Mutating a minibinder against the copper chaperone PCu(A)C

The starting design was a 66-residue minibinder set against the copper chaperone PCu(A)C from Rhodobacterales. All structures and outcomes described here were predicted computationally, and none was tested by experiment.

Target sequence, possibly a single domain of the protein: MYPFDLIFLLSKSLKEIIFTLIYLYSGAFSVKFLHYLLLFTFLSASQLPASEINYSKIVLDDIEITEGWVREVPQGNPNTAGYLKIKNSGKEEIKLINVKAEFAEMSEFHLMKEEYGIMKMTPLKDGVLIPASSTVSLEPGGMHIMFMKLNTSLKLSEKHIIHLTFENIGDISISMIVKKISSTNFHTKD

Starting binder sequence: DYEFEFNGGNQKLRDFYHAIRGRDDARARELARDVSINDQSMLYLFFAEAGLYEDAERAAAIYQER

Folding the sequences together gives this model.
């Protein structure tokens, strides 16, 4: 849904729009009025960390993230791997530099590579580069997200939100589906 | 047969890896007592990343016995 469509839906309550603008500029407002809004409005859009929306909007529109999934792990297992596909339709390269999930205390980007019978899994400390007009896949046997210090079980078919940070651009949140340990891609049937 | 290398690798973990790859589950269970939960978890994911899913499932079964 585009911001214009959201504004249209909210136009039926023009006072709420005006109050939001006052809140952004003055900082002075009635605490009871703010409390009342939090109790009675579905605020999914209002909790946006919107400070960078304007400059990053064009670049974010050029980023498409699909096929997000994470491996199911045995109960009490402290680590799992996640995968996704990033399409950059823009004219400039972008860099994915951080990832966060509520189900894991730590996360890193890793690369799995085979060299003459030796399989190596190493951190990508500089993040994941996505060239202009290209698609990069995080997939088994290649690059992946390592989620560490898991604080909950990840059960087959559950959906979990993760937050991806692109350098100098902003954050994108996506849904990851939990798939079997033996899955080879997002489309593998469970 | 694959060798593996990742942060934190050690001889106990390599012995456990070879026991799993060699289908010696009795030895693997014995060695698992001396391999940390984190190292077993990392090896489990290493097998999955390498496409060795039968080995991953066998390692997971031994992990669950703990």
């Amino acid at each position: 849904m585009y911001p214009f469509d959201l504004i249209f839906l909210l136009s039926k309550s023009l006072k709420e729009i005006i109050f939001t603008l006052i809140y952004l500029y003055s900082g002075a407002f009635s605490v009871k009025f703010l409390h009342y809004l939090l109790l009675f409005t579905f605020l999914s859009a209002s909790q946006l960390p919107a400070s960078e929306i304007n400059y990053s909007k064009i670049v974010l529109d050029d980023i498409e993230i699909t096929e997000g999934w994470v491996r199911e792990v045995p109960q009490g297992n402290p680590n799992t791997a996640g995968y996704l596909k990033i399409k950059n339709s823009g004219k400039e390269e972008i860099k994915l530099i951080n990832v966060k999930a509520e189900f894991a205390e730590m996360s890193e980007f890793h690369l799995m590579k085979e060299e003459y019978g030796i399989m190596k899994m190493t951190p990508l400390k500089d993040g994941v580069l996505i060239p202009a007009s290209s698609t990069v896949s995080l997939e088994p046997g290649g690059m992946h997200i390592m989620f560490m210090k898991l604080n909950t079980s990840l059960k087959l078919s559950e959906k979990h939100i993760i937050h991806l940070t692109f350098e100098n651009i902003g954050d994108i949140s996506i849904s990851m589906i939990v798939k079997k340990i033996s899955s080879t891609n997002f489309h593998t049937k469970d | 047969d694959y060798e593996f290398e990742f942060n934190g690798g050690n001889q106990k973990l390599r012995d456990f890896y070879h026991a799993i790859r060699g289908r010696d589950d009795a030895r693997a269970r014995e060695l698992a007592r001396d391999v940390s939960i984190n190292d077993q978890s990392m090896l489990y994911l290493f097998f999955a990343e390498a496409g060795l899913y039968e080995d991953a499932e066998r390692a997971a079964a031994i992990y669950q016995e703990r």

The binder's first strand paired with the target through backbone hydrogen bonds, from E3 to the target's G117 and M119 and from E5 to M119. Its third helix lay across the target's sheet, where M42, L45 and F46 covered a patch that included the target's M112, M119 and M146. On the same helix, N38 and S41 hydrogen-bonded to the target's N79, and E49 formed a salt bridge with the target's R71. The fourth helix reached the target's loops around P74 and S182.

A script chose the mutations. Each trial was built on, and compared with, the best design so far, called the incumbent. Mutated positions always belong to the binder.

1. The E49→R variant was predicted to perform far worse against the target than the incumbent. Besides its salt bridge, the third-helix glutamate had hydrogen-bonded to the target's Y83 and G141 backbone and rested against M112, M121 and H144. The variant could not be placed reliably, so its contacts were unknown. Reversing the charge probably turned attraction to the target's R71 into repulsion.

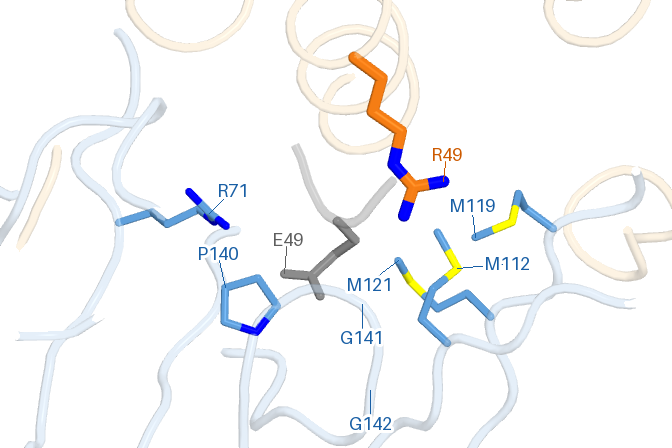
E49→R laid onto the earlier design's pose near the target's R71, M112 and G141, with the old side chain gray, the new one orange and target residues blue. Dashes in these pictures mark polar contacts in a single prediction; some don't hold up in repeat predictions, and the text doesn't count them.

2. With E3→D, predicted binding was on par with the incumbent's. The glutamate had paired its backbone with the target's G117 and M119 and leaned on I118, whereas the aspartate only grazed K120 and M121. The strand seemed to have shifted, and the contacts did not explain why this cost so little. The mutation was not kept.

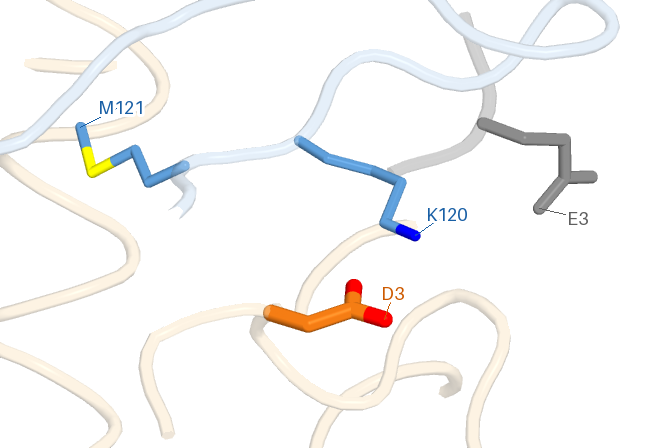
E3→D beside the target's K120 and M121, with the old binder laid onto the new pose.

3. A48→Y produced far looser predicted binding than the incumbent showed. This third-helix alanine had sat against the target's R71, and no dependable binding mode emerged with tyrosine. A methyl group lets a helix approach a surface closely, and there was probably no room for an aromatic ring.

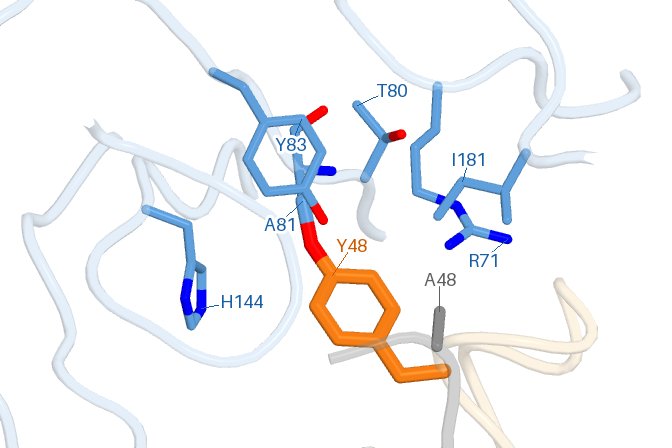
A48→Y among the target's R71, Y83, H144 and I181.

4. The F46→M variant performed about as well as the incumbent in the prediction. The phenylalanine on the third helix had covered the target's M112 and M119, while methionine reached only M112. The binder's F4 picked up M119, and its E49 lost touch with the target's M121. A flexible hydrophobic chain apparently could stand in for the ring when a neighbor filled the gap, but F46 stayed.

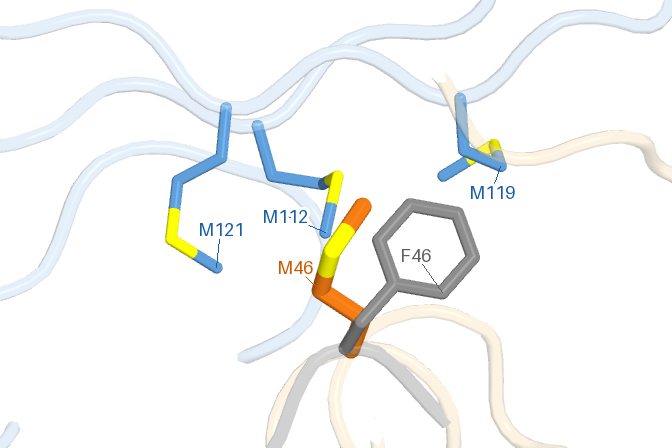
F46→M with the target's M112, M119 and M121.

5. For E57→R, the computed binding was much weaker than the incumbent's. This fourth-helix glutamate had only brushed the target's I181 and S182, and the variant's position on the target was uncertain. So light a contact did not account for the loss. The negative charge may have helped the binder's own fold or its attraction to the target.

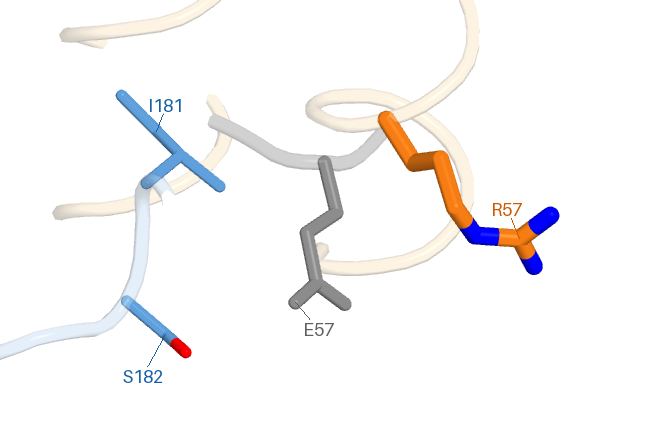
E57→R laid onto the earlier design's pose beside the target's I181 and S182.

6. S41→L, compared with the incumbent, gave far looser modelled binding. The third-helix serine had nestled against the target's P78 and hydrogen-bonded to N77 and to both the side chain and backbone of N79. The leucine variant found no convincing fit. Leucine has no hydroxyl to make those bonds and was probably too bulky for this polar niche.

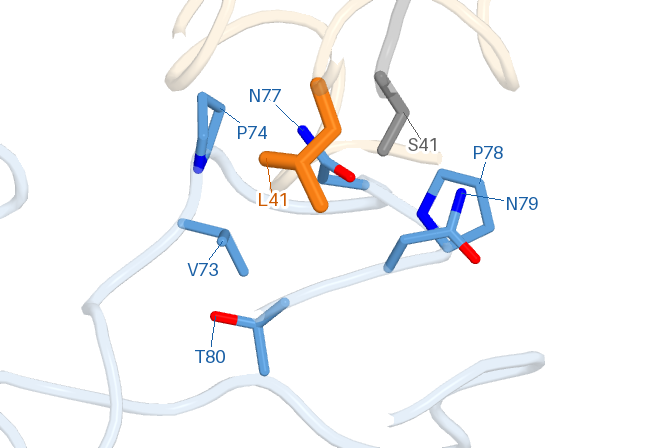
S41→L laid onto the earlier design's pose by the target's N77, P78 and N79.

7. The F6→W + L45→Y variant was predicted to fare far worse than the incumbent. F6, in the loop after the binder's strand, had only skimmed the target's M121, while L45 on the third helix had pressed against N79, T80 and M146. No trustworthy complex was obtained. Crowding at the closely fitted position 45 was a plausible cause, but the effects of the two enlargements could not be separated.

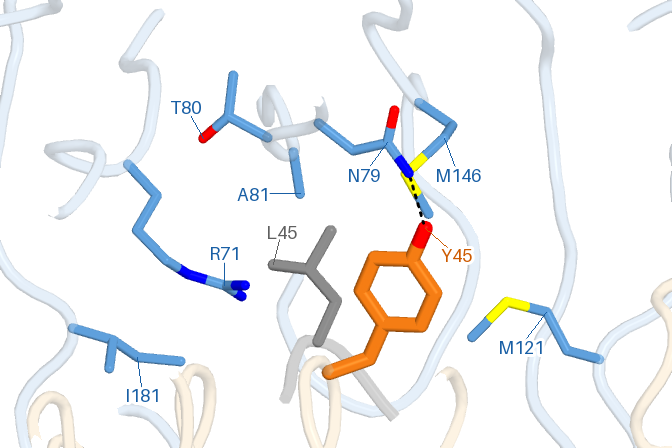
L45→Y among the target's N79, T80, A81 and M146.

8. With E57→Q + Y63→D, binding was expected to be far weaker than the incumbent's. Both positions lay on the fourth helix. E57 had made little contact, but Y63 had rested on the target's P74 and N77 and hydrogen-bonded to the backbone of G76 and N77. The variant's placement was unresolved. Aspartate could hardly match the ring's surface or reach, yet position 57 also lost its negative charge, as in trial 5, so either mutation could have been responsible.

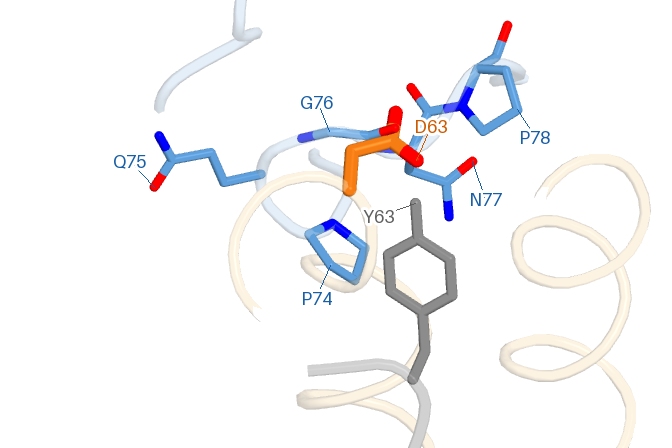
Y63→D laid onto the earlier design's pose near the target's P74, G76 and N77.

9. F4→Q produced much looser predicted binding than the incumbent showed. This strand residue had made only glancing contact with the target's M119, yet the variant could not be positioned with any certainty. Its hydrophobic side chain may have anchored the strand to the rest of the binder, a job that polar glutamine would do poorly.

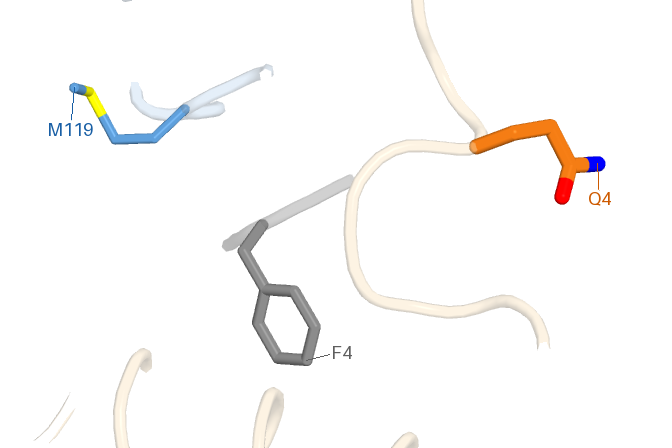
F4→Q laid onto the earlier design's pose next to the target's M119.

10. The A50→M variant was predicted to perform better than the incumbent. The third-helix alanine had scarcely reached the target's M112, whereas methionine settled against both M112 and M119. Elsewhere, the binder's Y53 traded the target's T184 for I181 and S183, and its Y44 let go of I181. The longer side chain probably filled spare room on the methionine-rich patch. This variant became the incumbent.

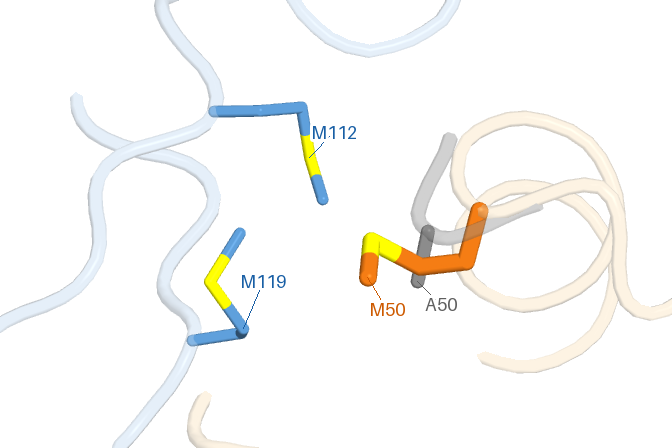
A50→M with the target's M112 and M119.

11. For N7→P + E49→D, the computed binding was far stronger than the incumbent's. The loop residue N7 had had no steady partner, but proline lay against the target's P123. Aspartate preserved the salt bridge to the target's R71 and the hydrogen bonds to Y83 and the G141 backbone, while its packing moved from Y83, M112 and H144 to P140. The binder's E5 gained a backbone bond to the target's M121, although S41 and Y63 lost their bonds to the target's N77 and G76, respectively. Proline may have stiffened the loop and extended the strand pairing, and the shorter acid may have let the helix sit closer. Neither was tried alone, and both were carried forward in the new incumbent.

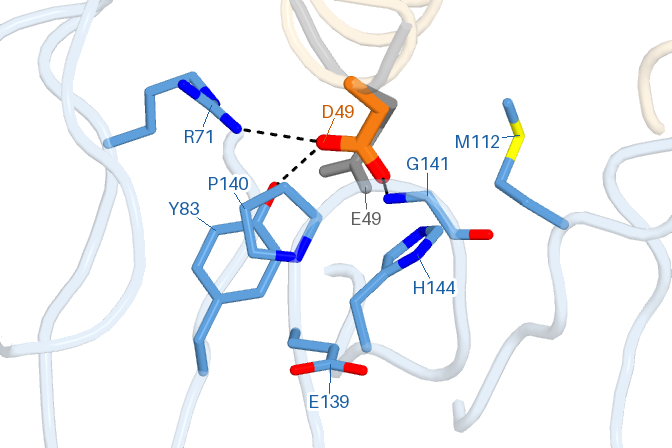
E49→D among the target's R71, Y83, P140 and G141.

12. Y2→P + E3→D gave predicted binding equivalent to the incumbent's. Just before the strand, Y2 had touched the target's E114, G117 and M119, and proline retained only M119. Aspartate gave up the target's I118 but this time kept the backbone bonds to G117 and M119. The binder's M50 also slipped off the target's M112. The side-chain contacts at this end seemed dispensable, and the incumbent stayed.

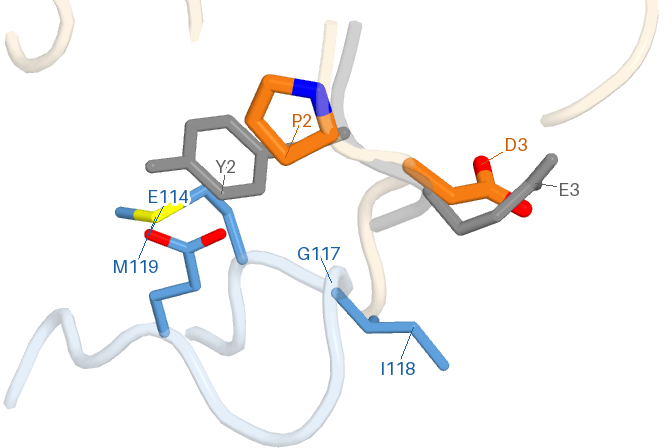
Y2→P + E3→D alongside the target's E114, G117, I118 and M119.

13. The E3→Y + S41→Q variant did far worse than the incumbent in the prediction. Tyrosine at position 3 still met the target's I118 and M119 but lost the backbone bond to G117. Glutamine bonded to the target's G76 and N77 and no longer held N79 as serine had. The binder's N38 also lost the target's N79, and D49 lost its salt bridge with R71. Together with trial 6, this suggested that a larger residue at position 41 displaced the helix, though E3→Y may have contributed.

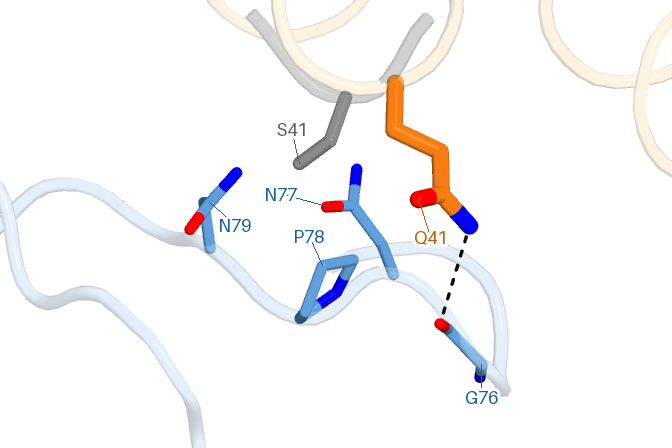
S41→Q against the target's G76, N77, P78 and N79.

14. With A60→V, modelled binding was far weaker than the incumbent's. The fourth-helix alanine had been just within reach of the target's P74. Valine made firmer contact with it, but the binder's Y53 came away from the target's I181. The branched side chain, which suits helices less well than alanine, may have wedged this helix out of position. An added contact did not guarantee a better design.

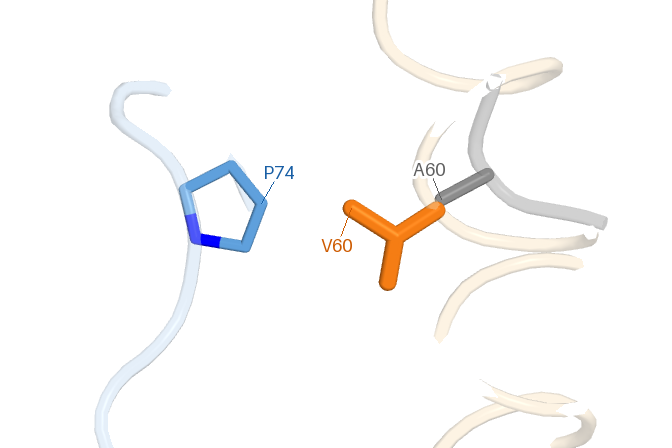
A60→V facing the target's P74.

15. F4→I produced tighter predicted binding than the incumbent showed. Like the phenylalanine, isoleucine only brushed the target, at I118 as well as M119. The larger changes were on the third helix, where M42 gained the target's M121, F46 gained K120 and D49 packed against G141, although M50 lost M112. Unlike the glutamine of trial 9, isoleucine is hydrophobic, and its branched shape favors strands, so it may have helped strand and helix seat together. This variant became the incumbent.

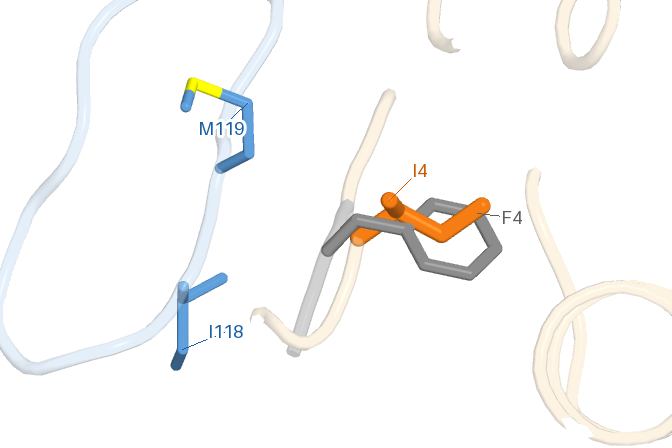
F4→I near the target's I118 and M119.

16. The F6→Y variant was predicted to perform on par with the incumbent. Either ring made only marginal contact with the target's M121. The binder's E57 gained a salt bridge with the target's K180, while D49 stopped packing against G141. The added hydroxyl found no target partner, which was consistent with its lack of effect, and F6 was retained.

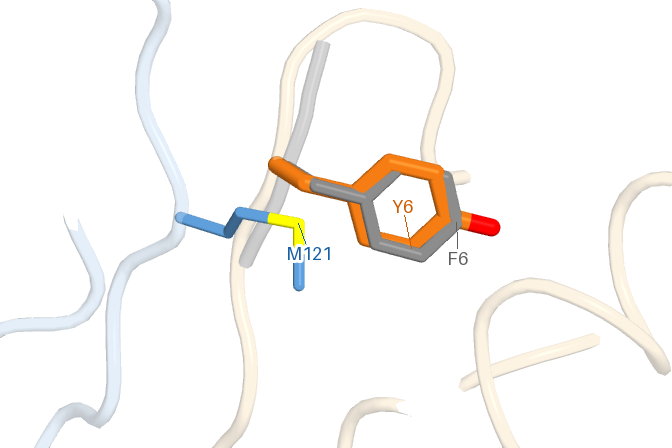
F6→Y beside the target's M121.

The best design overall came from trial 15. It carried F4→I + N7→P + E49→D + A50→M, had a confidently modelled interface, and was predicted to bind far better than the starting design.

Final binder sequence: DYEIEFPGGNQKLRDFYHAIRGRDDARARELARDVSINDQSMLYLFFADMGLYEDAERAAAIYQER

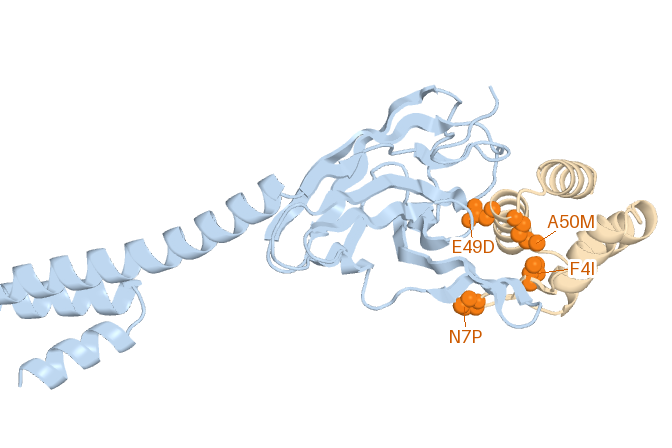
The whole final complex, with the target pale blue, the binder pale orange and the side chains that differ from the start as orange spheres.

The predictions favored a binder that paired its backbone at positions 3 and 5 with the target's G117, M119 and M121, supported by a hydrophobic residue at position 4, preferably isoleucine. They favored hydrophobic side chains at 42, 45, 46 and 50 over the target's M112, M119, M121 and M146, and an acid at 49 facing its R71 and Y83. The best combination had aspartate there and proline at 7. Serine at 41, alongside N38, suited the target's N79, and alanine suited the close approaches at 48 and 60.

The predictions disfavored arginine at 49 or 57, glutamine at 4, and added bulk at 41, 48 or 60. Tyrosine at 45 and aspartate at 63 were also suspect, though each was tried only with another mutation. Positions 2, 3 and 6 tolerated some substitutions but gained nothing from them.